# Nanobody substitutions against a DUF4440 protein from Pelagibius

The target is a DUF4440 domain-containing protein from Pelagibius, or possibly one domain of it.

Target sequence: MNAETEIAEVLYTLEARLMDPLVRCSPSVVDGLLSDDFVEFGSSGRVYDKAIMIEALRQDPGFDGPRTIINFKALELSSLVVLVTYRIRETGTIRSSIWRSNGEYWEMVFHQGTRSASG

Starting nanobody (VHH) sequence: QVQLVESGGGLVQAGGSLRLSCAASGFTFSNANVAWYRQAPGKEREWVAAIYAEGDSIRYADSVKGRFTISRDNAKNTVYLQMNSLKPEDTAVYYCNVLVPKNKYSPYYYWGQGTQVTVSA

This is the structural model for those sequences.
Amino acid sequence: MNAETEIAEVLYTLEARLMDPLVRCSPSVVDGLLSDDFVEFGSSGRVYDKAIMIEALRQDPGFDGPRTIINFKALELSSLVVLVTYRIRETGTIRSSIWRSNGEYWEMVFHQGTRSASG
Amino acid sequence: QVQLVESGGGLVQAGGSLRLSCAASGFTFSNANVAWYRQAPGKEREWVAAIYAEGDSIRYADSVKGRFTISRDNAKNTVYLQMNSLKPEDTAVYYCNVLVPKNKYSPYYYWGQGTQVTVSA
Repeated sequence: MNAETEIAEVLYTLEARLMDPLVRCSPSVVDGLLSDDFVEFGSSGRVYDKAIMIEALRQDPGFDGPRTIINFKALELSSLVVLVTYRIRETGTIRSSIWRSNGEYWEMVFHQGTRSASG
Repeated sequence: QVQLVESGGGLVQAGGSLRLSCAASGFTFSNANVAWYRQAPGKEREWVAAIYAEGDSIRYADSVKGRFTISRDNAKNTVYLQMNSLKPEDTAVYYCNVLVPKNKYSPYYYWGQGTQVTVSA
């Protein structure tokens, strides 16, 4: 069993959890997945902090259709900090996130969505 | 042990009504977000309605607004979907999907096995 594979599987699960509409509609669950200093640069160019993101997800949780993670990769920057990159099949956007461990659980510190140049 | 049981499906004429139930054992619905989904033969599963623990917020898909009502009875540990003015296009297997935060970092997901709803013209 490979430690890098285990971390990647955990972070894939957490990324997929943040895409689940039932999770997005639960401020308390999202609050636990995002760090207090969370920042996102959205694919539209909008900047979100944690409070703005929680409300945005509650208002538009994505019940309209699936969001499928493909090409998921995790790069350990340290034992406590991991960069993940992936695509969303349905939108064609490319994504990156930085996850930080506090020893008990992982929190997302940063997320960026970017429109794909090739689609 | 955790179980979700959907019930209340059946055959009904267009314009009729059915009430679906999603009953839980092994955990309480008071902290749960609950959604109903449906899947017609040959189609992808689609969302129908949701009720959220926080603030008892309720949302509906556009195709069912005004006809369906979701509600929760925490004393009976059950979520209901009242379906009125049923149409043939409402024919599907209806599934209960439940998110229960065990704690805010490790939520549990549960799906029921589904209950068939058939609406004849």

The site is largely helical. On the target, nonpolar L22, V23 and V29 lie near charged R17, D20 and D31, and loops contribute F63 and Y105. Numbering is sequential along each chain, not by an antibody scheme. All structures and outcomes here are computed predictions that no experiment has checked. Substitutions are always in the binder, and the running best is initially the starting design.

## Round 1

V34I and Y105H are introduced together. V34 in CDR1 only grazes target L22, while binder Y105 in CDR3 packs against target G32 and Y105 and hydrogen-bonds to the latter. Carrying both, the modelled complex appears less stable than the running best. No reliable pose emerges, so contacts cannot explain the decline, and the pair is dropped.

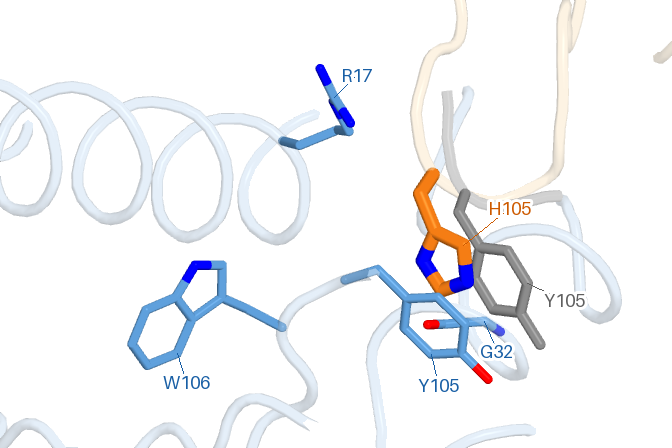
Y105H near target R17, G32, Y105 and W106, with the old side chain gray, the new one orange and target residues blue. Dashes in these pictures mark polar contacts in a single prediction; a bond that most other predictions lack is treated as absent in the text.

## Round 2

N97S and Y109F both alter CDR3, where N97 rests on target L22 and Y109 lies against target D20 and V23, hydrogen-bonding to D20. In this variant, the binder's predicted hold on the target is weaker. Its placement is uncertain, and neither the shorter serine nor the missing tyrosine hydroxyl can be singled out. Neither substitution is kept.

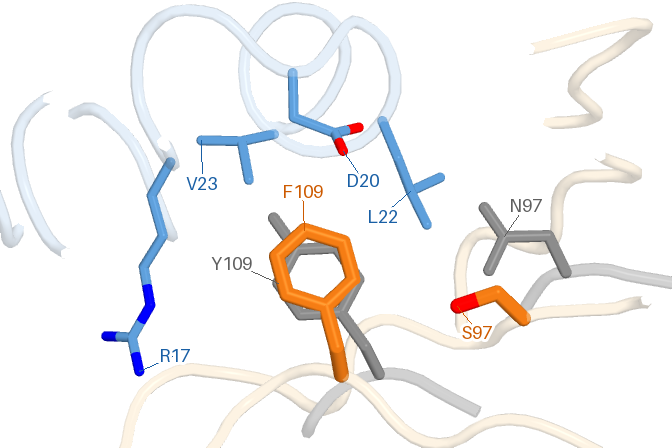
Y109F and N97S with target R17, D20, L22 and V23.

## Round 3

L99R and Y105K add positive charges to CDR3. L99 packs against target L22 and V23, and binder Y105 against target G32 and Y105. Relative to the running best, the pair greatly weakens the predicted association and is discarded. No dependable pose results. Placing a charge against nonpolar side chains is plausibly costly, although losing the tyrosine ring may also contribute.

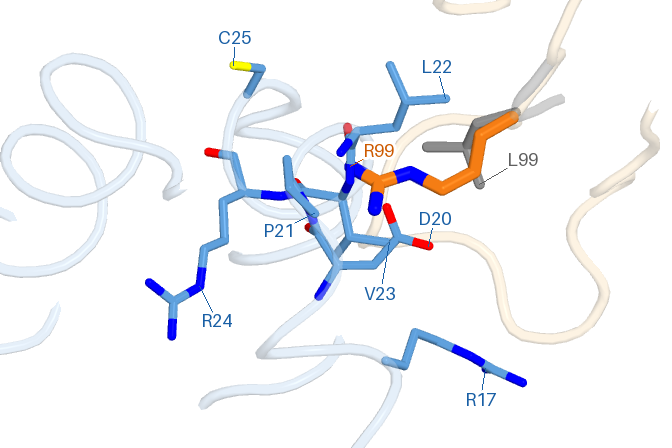
L99R, laid onto the earlier design's pose, with target D20, L22 and V23.

## Round 4

L99N puts a polar amide in place of the leucine on target L22 and V23, while Y109W enlarges the ring beside target D20 and V23. The combination is predicted to be strongly affinity-reducing, and the starting design stands. The model finds no convincing arrangement. Asparagine probably suits the nonpolar patch poorly, but the bulk of tryptophan could matter too.

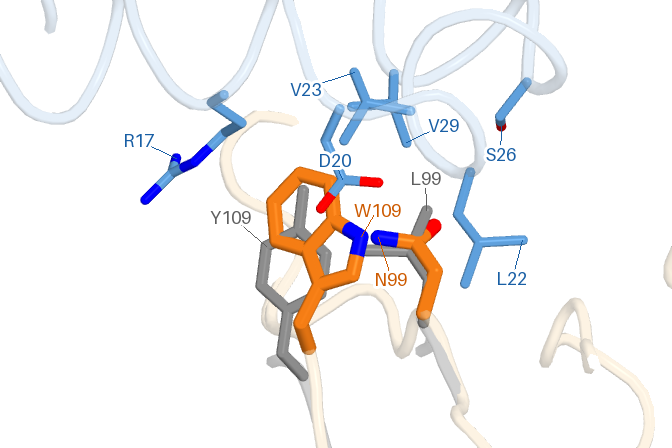
Y109W and L99N, laid onto the earlier design's pose, with target D20, L22 and V23.

## Round 5

P107V replaces a CDR3 proline that lies against target R17 and V29. Next to the running best, the variant is predicted to bind better, and it takes over.

V107 touches the same residues. Elsewhere, binder Y52 gains packing on target L22 and a hydrogen bond to the target P21 backbone, and binder E54 bonds to target S26. Binder K104 loses its salt bridge to target D31. Removing the proline ring may let the loop settle differently while preserving a compact nonpolar contact.

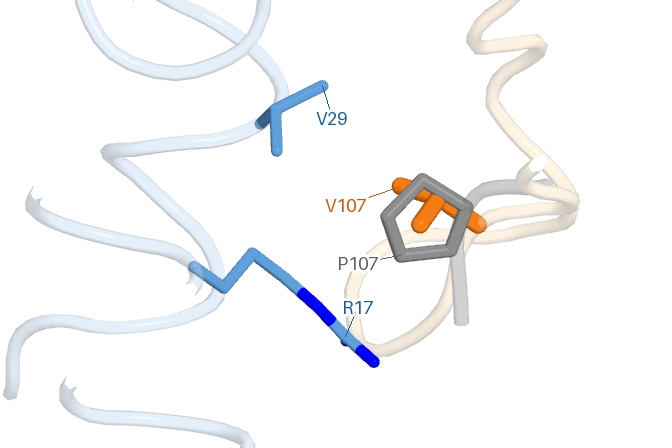
P107V with target R17 and V29.

## Round 6

Y52H and E54N alter CDR2. Y52 lies against target L22, C25 and F63 and bonds to the target P21 backbone, while E54 touches target S26 and P27, bonding to S26. With these swapped in, the nanobody is expected to be a much weaker binder, so neither is retained. The pose is unresolved. Histidine may cover the nonpolar surface less well, and the shorter, neutral asparagine may miss the serine.

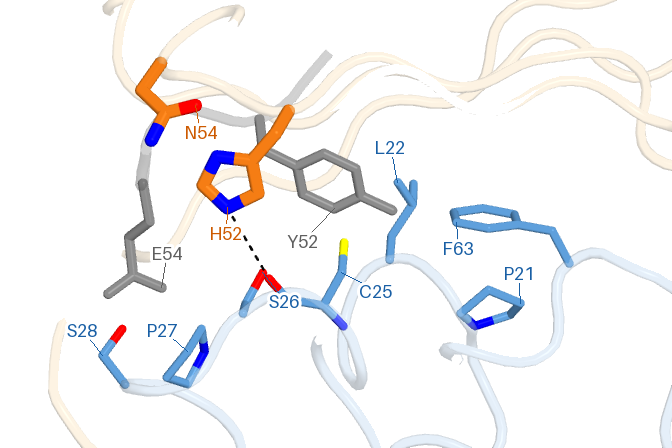
Y52H and E54N with target L22, C25, S26, P27 and F63.

## Round 7

V107L and Y109L place two leucines in CDR3. V107 contacts target R17 and V29, and Y109 packs on and hydrogen-bonds to target D20. Carrying the pair, the computed complex appears far less stable than the running best, which stays in place. No trustworthy pose is available. Leucine might crowd position 107 or fit poorly beside the target's aspartate, but these possibilities cannot be separated.

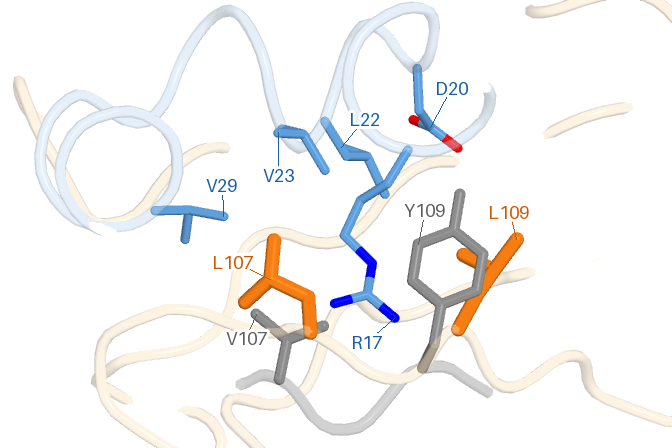
Y109L and V107L, laid onto the earlier design's pose, with target R17, D20, V23 and V29.

## Round 8

V100Y and P101I change adjacent CDR3 residues. V100 has no persistent target contact, and P101 only brushes target V29. In this variant, the predicted hold on the target is stronger, and both substitutions are carried forward.

I101 packs against target V29, while Y100 still makes no lasting contact. The salt bridge from binder K104 to target D31 returns. Binder Y52 and E54 lose the hydrogen bonds gained in round 5, and binder R59 leaves target F63. Better nonpolar coverage by isoleucine is a reasonable explanation, although Y100 could help indirectly.

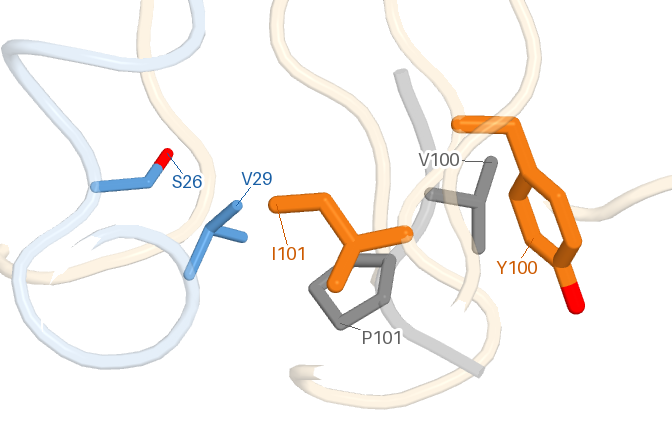
P101I and V100Y with target S26 and V29.

## Round 9

V34I and Y105H return on the current background. V34 grazes target L22, and binder Y105 packs on target G32 and Y105, with a backbone hydrogen bond to target R17. Relative to the running best, the pair leaves the predicted association essentially unaltered and is not adopted.

I34 remains marginal, and H105 keeps the packing without the bond to target R17. The contrast with round 1 suggests that the revised CDR3 makes the interface more tolerant.

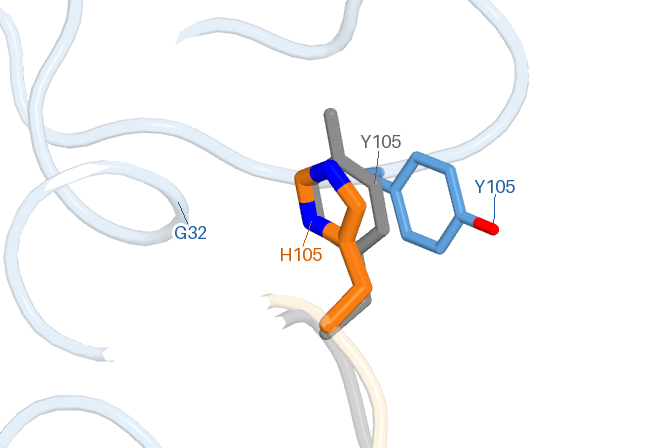
Y105H with target G32 and Y105.

## Round 10

Y52F removes the hydroxyl from the ring lying on target L22, C25 and F63. K104Y replaces a lysine that touches target G32 and forms a salt bridge with target D31. Together they are predicted to reduce affinity, and the running best is unchanged.

F52 and Y104 preserve the packing, but the salt bridge disappears. The lost charge pairing is the likelier cause, though it is not tested alone.

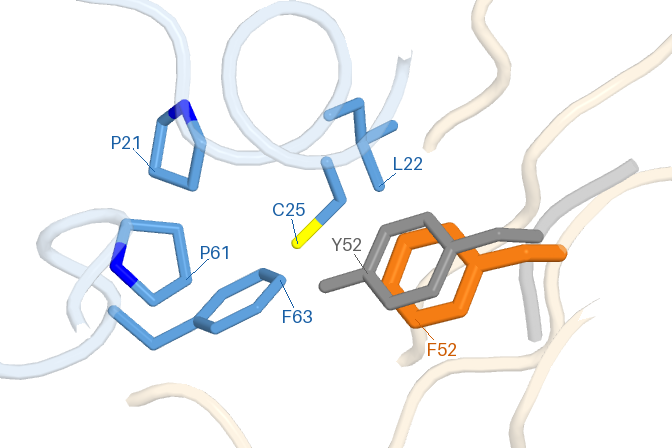
Y52F with target L22, C25 and F63.

## Round 11

Y52F is now paired with Y109N. Y52 contacts target L22, C25 and F63, and Y109 both packs on and hydrogen-bonds to target D20. Next to the running best, this variant is predicted to bind better and replaces it.

F52 keeps the same partners, and N109 retains the hydrogen bond without the packing. Binder E54 loses its contact with target P27 and its bond to the target S28 backbone. These contacts do not explain the gain, but F52's presence here strengthens the case against K104Y in round 10.

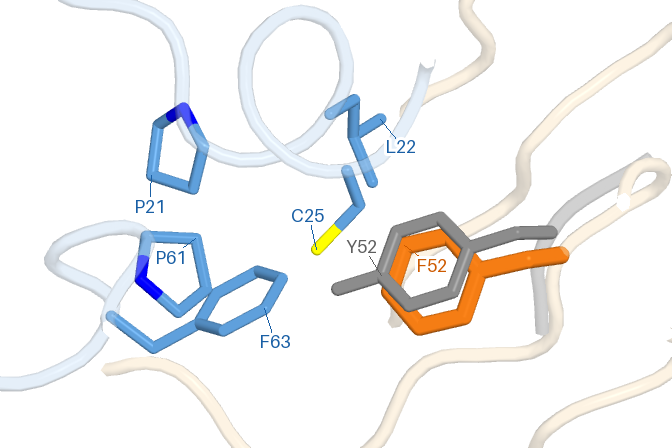
Y52F with target P21, L22, C25, P61 and F63.

## Round 12

N33D is combined with I58T. N33 in CDR1 packs on target L22 and hydrogen-bonds to its backbone and to target S26, whereas I58 in CDR2 has no consistent contact. With both swapped in, the nanobody is expected to be a weaker binder, and they are set aside.

D33 keeps the packing and the bond to target S26 but loses the backbone bond, and T58 stays out of contact. A negative charge may be unwelcome beside target L22, though an indirect effect of T58 remains possible.

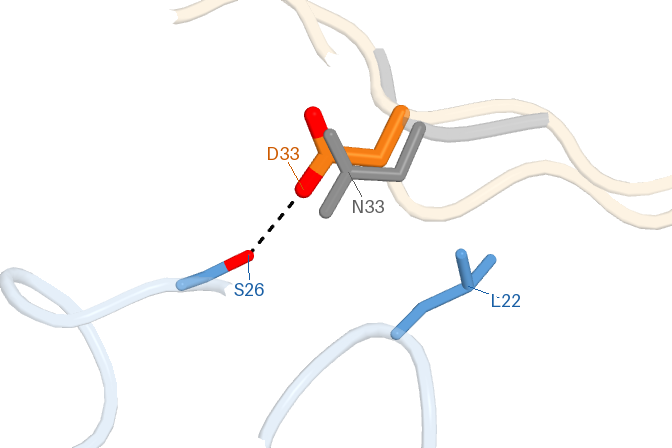
N33D with target L22 and S26.

## Round 13

N33S shortens the residue bonded to target S26 and the L22 backbone, and N109F replaces the amide bonded to target D20. Carrying both, the modelled complex appears more stable, and this becomes the running best.

S33 still packs on target L22, and F109 lies against target D20 and V23, but neither keeps those hydrogen bonds. Binder E54 regains target P27 and the bond to the target S28 backbone, and also packs on S28. The added packing may outweigh the lost bonds. Missing hydrogen bonds alone therefore seem unlikely to explain rounds 2 and 12.

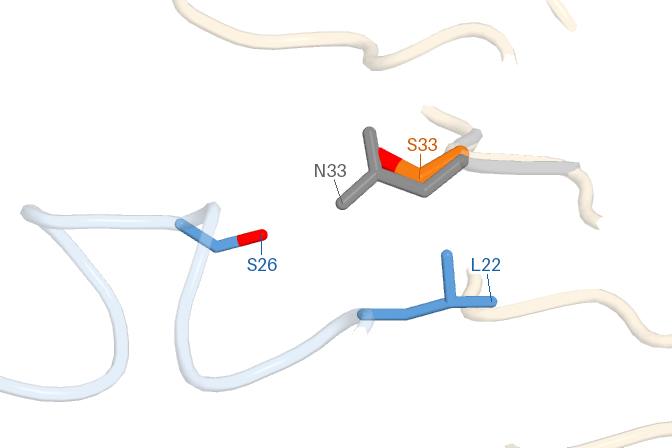
N33S with target L22 and S26.

## Round 14

V34I accompanies L99P. V34 makes only glancing contact with target L22, while L99 sits against target L22 and V23. In this variant, the predicted hold is far weaker, and the pair is rejected. No pose is well defined. Since V34I was tolerated in round 9, proline is the likelier culprit, removing the leucine's reach and constraining the backbone.

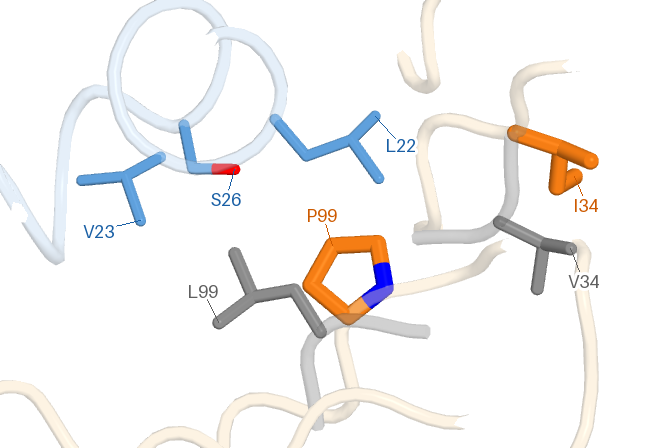
L99P and V34I with target L22, V23 and S26.

## Round 15

L99G removes the side chain on target L22 and V23, and I101V trims the one on target V29. Relative to the running best, the pair sharply weakens the predicted association and is not kept.

G99 scarcely reaches target L22 and loses V23, while V101 still packs on target V29. Binder R59 also leaves target P61. Lost nonpolar coverage at position 99 is the most likely cause, consistent with the other replacements there.

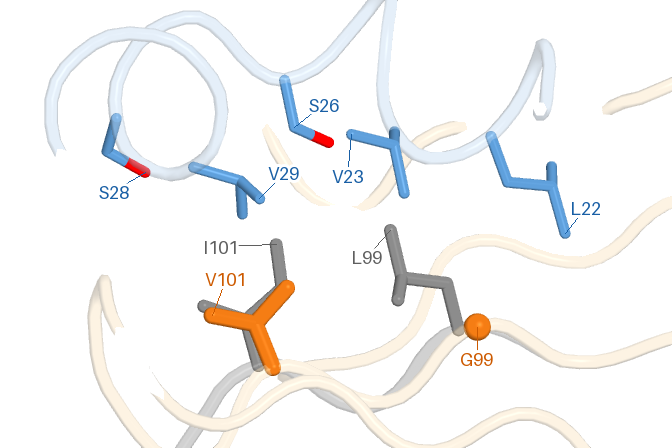
I101V and L99G with target L22, V23 and V29.

## Round 16

R59K changes a CDR2 arginine that packs on target P61 and hydrogen-bonds to the backbone of target R58, close to that residue's positive charge. The substitution is predicted to be roughly affinity-neutral, so R59 stays.

K59 keeps the contact with target P61 but loses both the hydrogen bond and the close approach of like charges. The two effects may cancel.

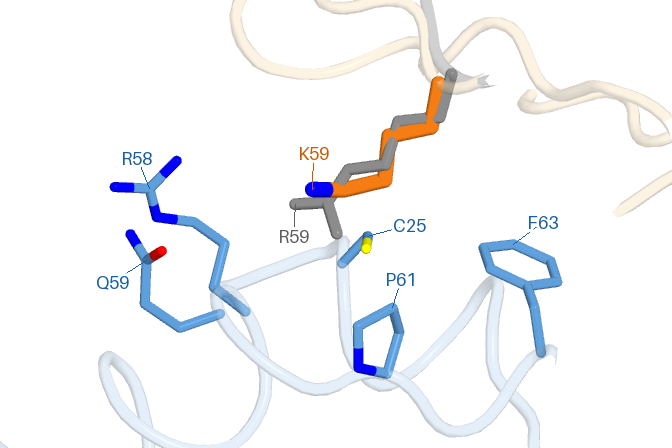
R59K with target R58, Q59, P61 and F63.

## Overall best design

The best design comes from round 13 and differs from the start by N33S, Y52F, V100Y, P101I, P107V and Y109F. It is predicted to bind far better than the start, with a confidently modelled interface.

Final sequence: QVQLVESGGGLVQAGGSLRLSCAASGFTFSNASVAWYRQAPGKEREWVAAIFAEGDSIRYADSVKGRFTISRDNAKNTVYLQMNSLKPEDTAVYYCNVLYIKNKYSVYFYWGQGTQVTVSA

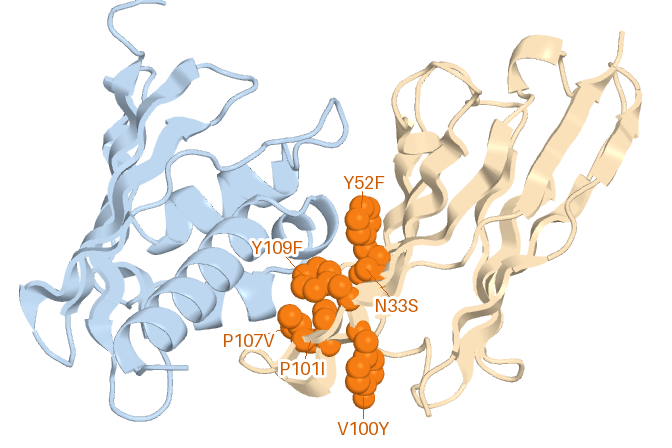
The final complex, with the target pale blue, the binder pale orange and side chains that differ from the start as orange spheres.

## What the target wants from a binder

The predictions favor nonpolar coverage of target L22, V23 and V29. Binder L99 appears central, since every variant replacing it fares far worse, although each carries a second substitution. Valine at binder position 107 is the only improvement isolated by a single substitution, and isoleucine at 101 adds packing on target V29. An aromatic ring at binder position 52 suits target L22, C25 and F63, with binder W47 and A50 also covering F63.

Around this core, the predictions favor positive K104 opposite target D31, E54 along target S26 to S28, a small neutral residue at binder position 33, and a ring at binder position 105. Both phenylalanine and asparagine at 109 appear in improved designs, and position 59 accepts arginine or lysine.

The clearest choices to avoid are charged, polar, proline or glycine residues at 99. On less direct evidence, the predictions also disfavor aspartate at 33, tyrosine at 104, and the pairs Y52H with E54N and V107L with Y109L.